The binder covers a patch of a DUF6894 family protein from Brevundimonas where strands lie beside a helix. The strands offer hydrophobic side chains and backbone for hydrogen bonding, while the helix presents acidic residues and a tryptophan.

Target: MPRYFLHLRRGAEAFLDTEGSEFRDLEALRAAALHDARDTMSWDIKEGRLDLRFRIEAEDRSGQVVFTLGFDEAVTILSPDIALEDC

The starting binder is a nanobody: EVQLVESGGGLVQPGGSLRLSCAASGGTSSGYETGWFRQAPGKEREFVAAILTRRGWIAYADSVKGRFTISADNSKNTAYLQMNSLKPEDTAVYYCAKGGPFSFRDWGQGTLVTVSS

A model of the two together, with the target as the first chain:
């Protein structure tokens, strides 16, 4: 199975996945990225923080980015004033 | 409130190794992100390394890459900084810190590392 690296980034700041993991396909890789994003956000919420500027950047072994998952894409946010017309 | 206690500092010759520990107690977020910073006399405090738990995401300052290794044992609420191939310019007070990504709130009192012949 191919090896991929799921890095956590915010602008120029990065936390790197140095070991990587093997995934059957890109669907499995995206599911892992989604889990990692939500896991990080759940921890931040315990601290009273939600920073949607973070993203997970998936790279293959050559360092080529194969997709990016923003934290704003990992959850659905509903507010008390949900009748936003055109967002 | 999270309390952080560093240990493992000391005097070591160039080329030697030291392992720093950062034990955390109290608070509900003690295992999230641990960072190490250092401050040499007359200099600004600088980032050394950080680890976020779960996937074990890691960041290093360029000056320590390949020589220092950060790790964490979440069952003990403890993070470690393994420092190898130490140089005189690594001499500093080393501080551990905890918080969210790139946002450190809680700090330890520091442990002195001296690298000298």
């Amino acid at each position: 199975m191919p090896r991929y690296f799921l890095h956590l980034r915010r602008g120029a700041e990065a936390f790197l996945d140095t070991e990587g993991s093997e995934f059957r396909d890109l669907e499995a890789l995206r599911a892992a990225a989604l889990h990692d994003a939500r896991d990080t956000m759940s921890w931040d919420i315990k601290e009273g923080r939600l920073d949607l500027r973070f993203r997970i950047e998936a790279e293959d072994r050559s360092g080529q980015v194969v997709f990016t998952l923003g934290f704003d894409e990992a959850v659905t946010i509903l507010s008390p004033d949900i009748a936003l017309e055109d967002c | 409130e999270v309390q952080l206690v560093e240990s493992g500092g000391g005097l070591v010759q160039p080329g030697g190794s030291l392992r720093l520990s950062c034990a955390a107690s109290g608070g509900t977020s003690s295992g999230y992100e641990t960072g190490w910073f250092r401050q040499a006399p007359g200099k600004e405090r600088e980032f050394v390394a950080a680890i976020l738990t779960r996937r074990g995401w890691i960041a290093y300052a360029d000056s320590v890459k390949g020589r220092f290794t950060i790790s964490a044992d979440n069952s003990k609420n403890t993070a470690y900084l393994q420092m190898n191939s130490l140089k005189p310019e690594d001499t500093a007070v080393y501080y551990c810190a905890k918080g969210g990504p790139f946002s450190f709130r809680d700090w330890g009192q520091g442990t002195l590392v001296t690298v000298s012949s």

All structures and binding effects described here are computed, and none has been measured. Numbering runs sequentially along each chain and follows no antibody scheme. Each step makes replacements in the working design, the best binder so far, and is compared with it.

## Step 1: CDR1 and CDR2

What does Y32R+R54K+R55Y do? The modelled interaction gets weaker, and the variant has no reliable pose. In the starting binder, Y32 rests on target T40 and W43 and hydrogen-bonds to D44, while R54 and R55 form salt bridges with target D39 and D36. Tyrosine cannot replace the charge at 55, which may contribute.

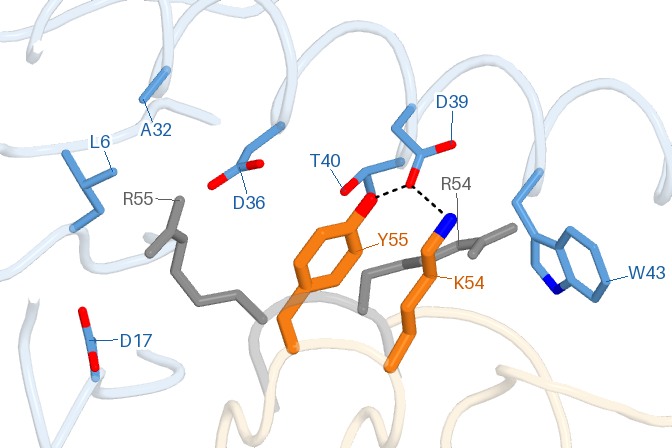
R55Y and R54K near target D17, D36 and D39, with old side chains gray, new ones orange and target residues blue. Only one of the repeated predictions is pictured each time, with dashes for its possible hydrogen bonds; some don't hold up in repeat predictions, and the text doesn't count them.

## Step 2: Aromatic side chains

How does Y32W+A50F+I58Y fare? It is predicted to be deleterious. Binder A50 originally touches target F15, and the backbone of I58 pairs with that of target L16. The larger rings might crowd the interface, but the new pose is too uncertain to tell.

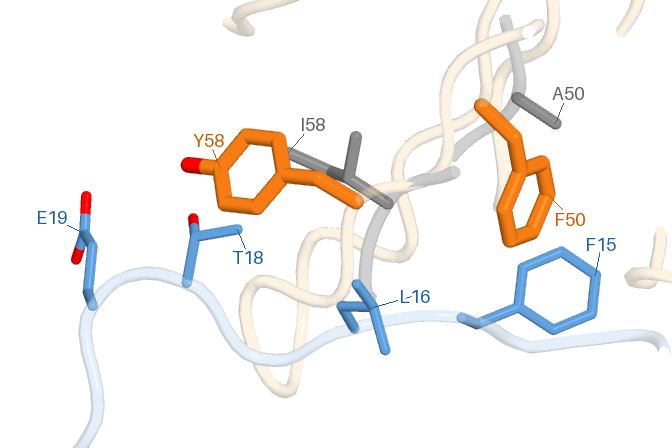
I58Y and A50F beside target F15, L16, T18 and E19.

## Step 3: Three neighbours in CDR2

What follows from R54K+R55E+G56L? This is expected to hurt, again with no dependable pose. Binder G56 only grazes target L16, but R55 lies against target D17 and D36, which would plausibly repel a glutamate.

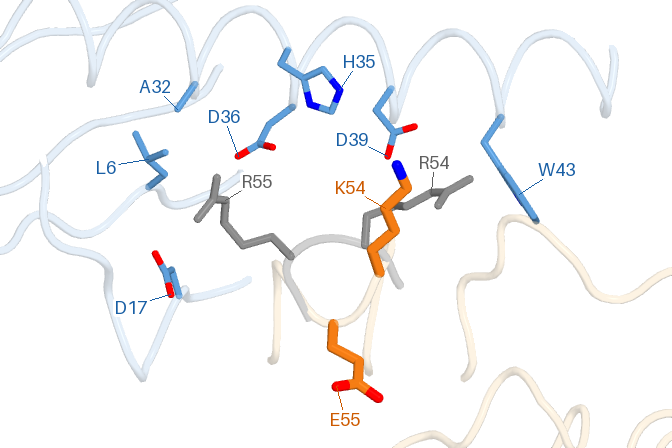
R55E and R54K, overlaid on the earlier pose, near target D17, D36 and D39.

## Step 4: Position 32

What about Y32P alone? The modelled interaction gets stronger, and this becomes the working design. Proline keeps the contact with target W43 but gives up T40 and the hydrogen bond to D44. Lost contacts do not explain a gain, though proline may usefully stiffen CDR1.

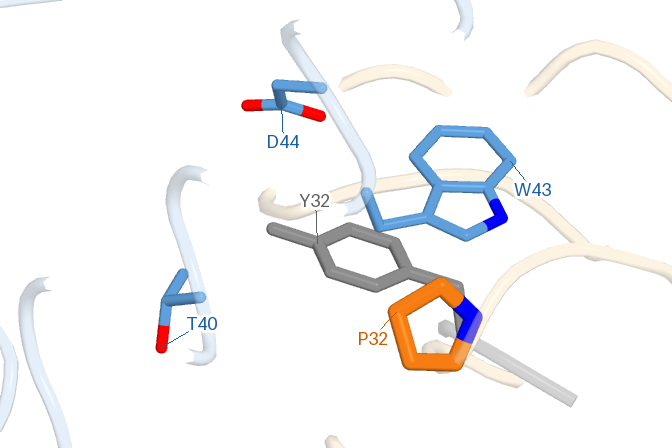
Y32P beside target T40, W43 and D44.

## Step 5: Lysine and methionine

How does R55K+F102M compare? It is predicted to be neutral and is not kept. Binder K55 retains the salt bridge to target D36 but loses arginine's contacts with L6 and D17. In CDR3, the flexible M102 covers target R10, E13, F15 and F54, just as phenylalanine does.

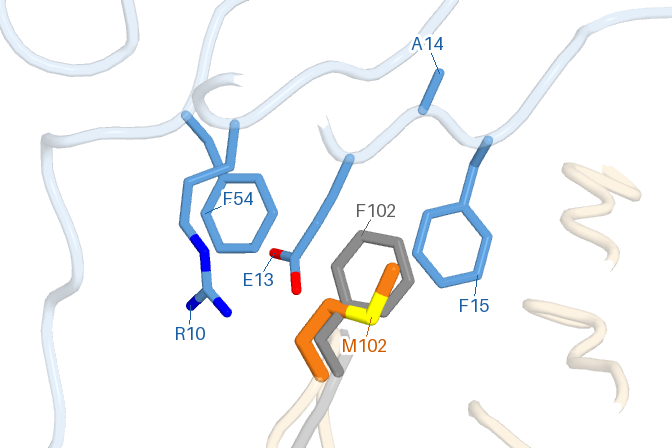
F102M among target R10, E13, F15 and F54.

## Step 6: Two lysines

What happens with R55K+I58K? The pair is predicted to diminish binding. Binder K58 keeps the backbone bond to target L16 and adds a salt bridge to E19. However, K55 again lets go of target L6 and D17, and binder S103 loses a hydrogen bond to target R49. These losses may outweigh the new charge pair.

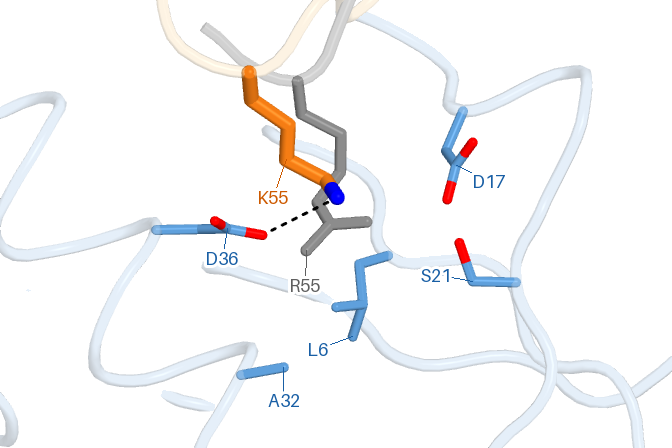
R55K near target L6, D17 and D36.

## Step 7: Positions 52 and 102

What is the effect of L52I+F102M? It is expected to help, and both replacements join the working design. Binder I52 touches target F15 as leucine does, M102 keeps phenylalanine's partners, and binder A50 slips off F15. The contacts offer no clear reason for the gain, and neither replacement can be credited alone.

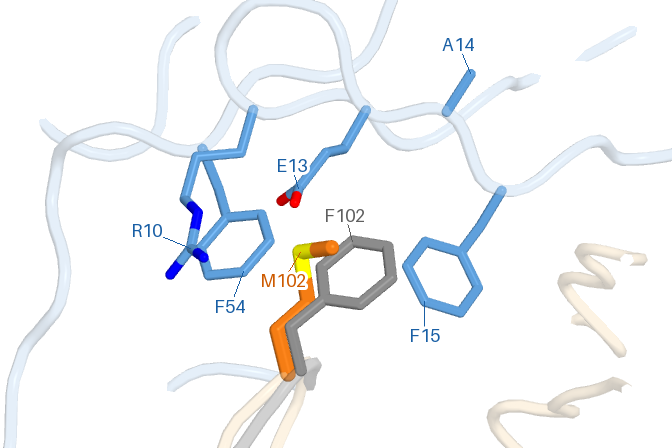
F102M with target R10, E13, F15 and F54.

## Step 8: Positions 33 and 55

Where does E33K+R55K lead? The modelled interaction gets weaker. Binder E33 lies against target F15, whereas K33 hardly reaches it, and K55 holds only target D36. Binder R54 also stops packing on target D39, and M102 leaves target E13 and F15. This general loosening probably accounts for the decline.

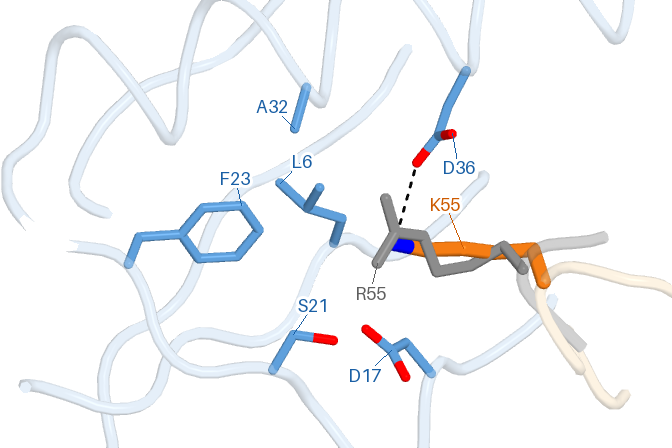
R55K beside target L6, D17 and D36.

## Step 9: All three loops

What comes of E33K+I58K+G100E? The combination is predicted to boost binding, and all three are carried forward. Binder G100 scarcely meets the target, but E100 lies against target W43, D44 and E47 and forms a salt bridge with R49. Binder M102 trades its packing on target R10 and E13 for R49, and its backbone now hydrogen-bonds to R10 and D44. Binder K58 preserves the backbone bond to target L16.

There are apparent costs: E100 is near the like charges of target D44 and E47, and binder K33 exchanges target F15 for a place near the positive R10. The resettled CDR3 may more than compensate, although no variant isolates G100E.

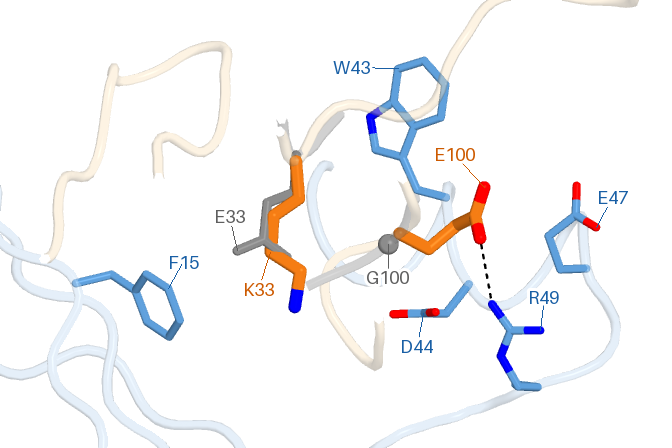
G100E and E33K with target F15, W43, D44, E47 and R49.

## Step 10: Two neighbours in CDR3

How does E100N+P101F turn out? It is predicted to be strongly deleterious. Binder F101 adds target L8 and D44 to proline's partners, T40 and F54. But neutral N100 loses target W43 and the R49 salt bridge, and binder M102 loses its backbone hydrogen bonds. Relieving the charge repulsion and adding a ring seem poor compensation.

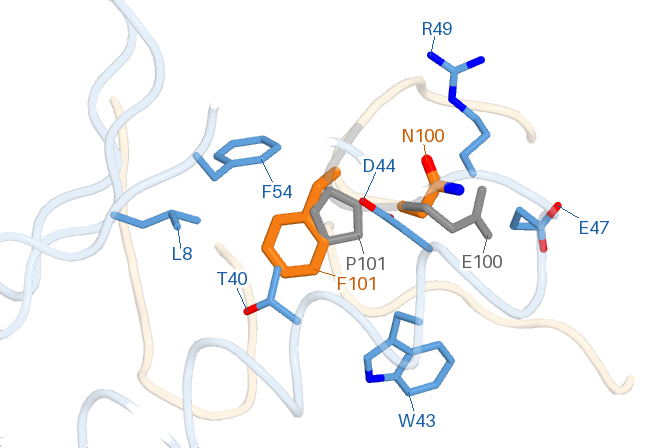
P101F and E100N among target L8, T40, D44, R49 and F54.

## Step 11: Positions 54, 58 and 101

What does R54F+K58I+P101Y bring? The modelled interaction gets much weaker, with no trustworthy pose. Isoleucine at 58 has already supported the backbone pairing with target L16. Likelier causes are the loss of binder R54's charge opposite target D39, or a bulky tyrosine where P101 meets target T40 and F54.

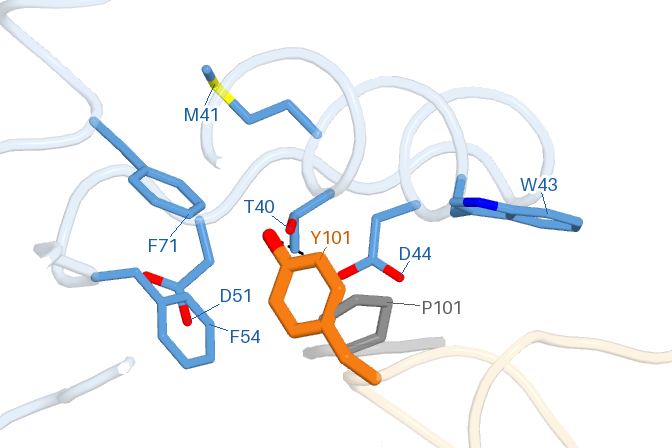
P101Y near target T40, W43, D44 and F54.

## Step 12: Lysine and two threonines

What results from R55K+G56T+A59T? It is expected to hurt considerably. Binder T59 keeps alanine's contact with target F15 and adds a hydrogen bond to the A14 backbone, while T56, like glycine, only brushes the target. Binder K55 holds target L6 and D36 but not D17. In CDR3, P101 leaves target F54 and M102 loses its bond to target R10. Replacing glycine may also strain CDR2.

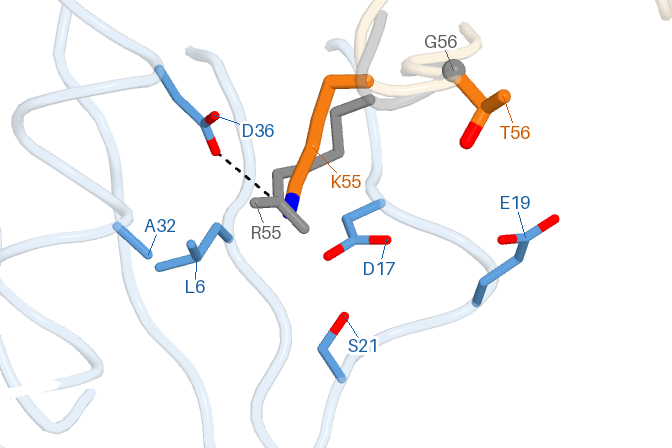
R55K and G56T near target L6, D17, E19 and D36.

## Step 13: Positions 29, 55 and 56

What about S29G+R55L+G56F? This is predicted to diminish binding sharply, and its pose is unresolved. Binder S29 and G56 make only glancing contacts, with target W43 and L16 respectively. Leucine at 55 cannot form the salt bridge to target D36, and phenylalanine may not suit a turn built on glycine.

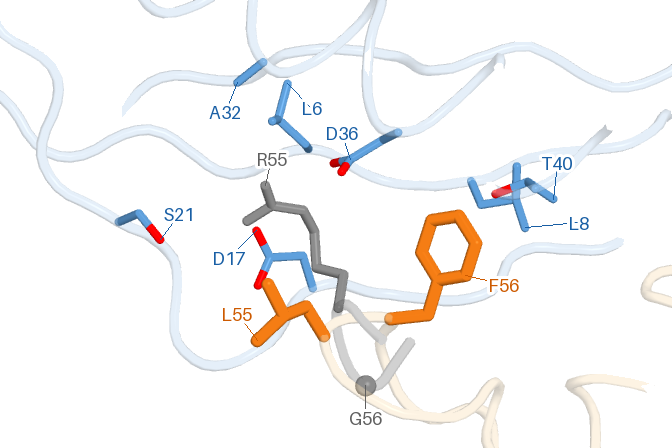
R55L and G56F, superimposed on the earlier pose, near target L6, D17 and D36.

## Step 14: Positions 57 and 105

How does W57F+R105I perform? The modelled interaction becomes far weaker, and the binder shifts. Its W57 sits among target L8, F15, D17, D36 and I56 and hydrogen-bonds to the L6 backbone. Phenylalanine keeps most of the packing but lacks the ring NH for that bond, and binder R55 comes away from target L6 and D17. Since binder R105 only skims target E47 and I105 makes no lasting contact, W57F is the likelier cause.

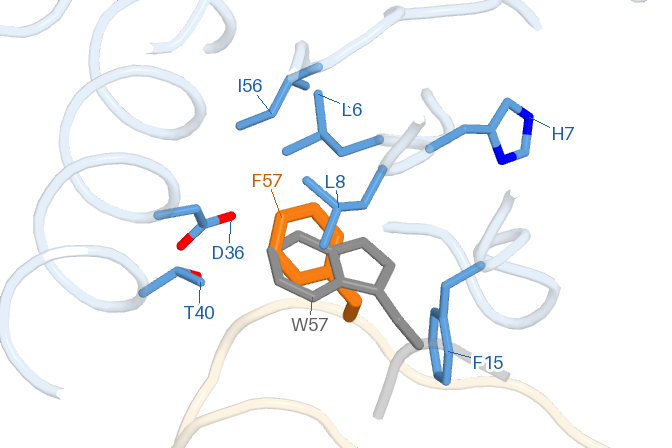
W57F among target L6, L8, F15, D36 and I56.

## Step 15: Positions 30, 54 and 101

What does S30P+R54H+P101T change? It is predicted to be highly deleterious. Binder P30 just reaches target W43, and H54 replaces the salt bridge to target D39 with hydrogen bonds to D36 and D39. Binder T101 keeps target T40 and F54 and bonds to D44, but E100 loses target W43 and R49. The added hydrogen bonds apparently cannot make up for the lost salt bridges.

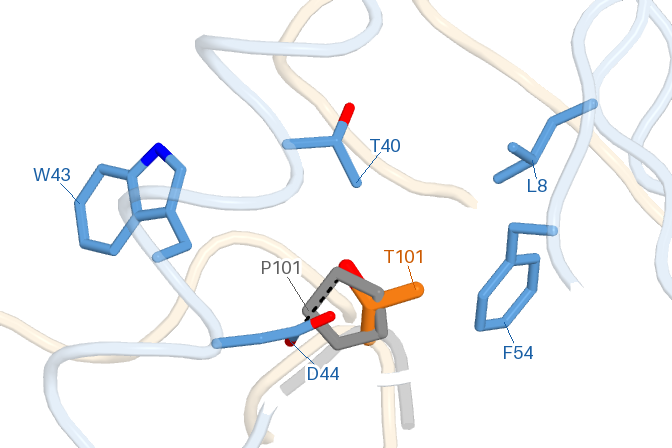
P101T beside target T40, D44 and F54.

## Step 16: Position 32 again

What does P32R do by itself? It is expected to hurt a great deal. Arginine still touches target W43 and gains a salt bridge to D39. Yet binder E100 stops packing on target D44, and P101 loses target F54, which M102 picks up. Proline may help position the neighbouring CDR3, although this is an inference.

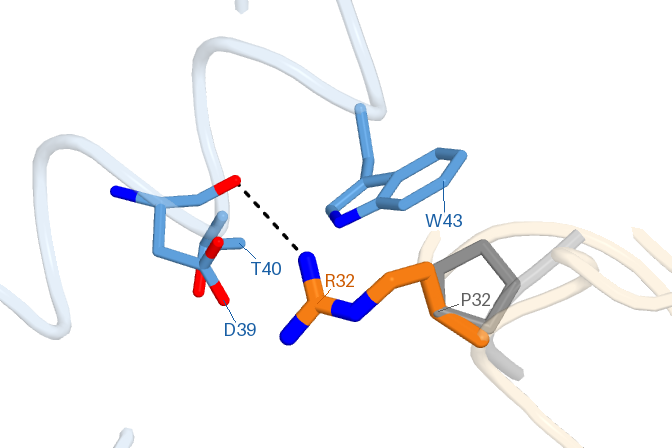
P32R near target D39, T40 and W43.

## What this target wants

The best design comes from step 9 and carries Y32P+E33K+L52I+I58K+G100E+F102M. It has a confidently modelled interface and is predicted to bind far better than the starting nanobody.

Final sequence: EVQLVESGGGLVQPGGSLRLSCAASGGTSSGPKTGWFRQAPGKEREFVAAIITRRGWKAYADSVKGRFTISADNSKNTAYLQMNSLKPEDTAVYYCAKGEPMSFRDWGQGTLVTVSS

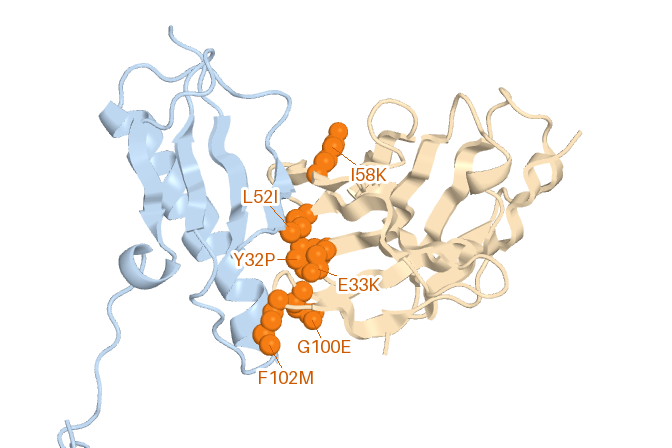
The final complex, with the target pale blue, the binder pale orange and side chains that differ from the start as orange spheres.

In CDR2, the predictions favor arginines at 54 and 55 facing target D39 and D36, and tryptophan at 57 for both hydrophobic packing and a bond to the target's L6 backbone. Binder I52 and A59 cover target F15, while position 58 pairs with target L16 through its backbone and accepts isoleucine or lysine.

In CDR1, they favor proline at 32 against target W43, the only gain traced to a single replacement. In CDR3, they favor E100 reaching target R49, P101 on target T40 and F54, and M102 with its backbone bonded to target R10 and D44.

The predictions argue against arginine at 32 and, less directly because other replacements came along, against changing binder R54, R55, G56, W57, E100 or P101. Even lysine at 55 never appears in an improved design. On this surface, a new salt bridge or hydrogen bond is not expected to be enough when established contacts are lost with it.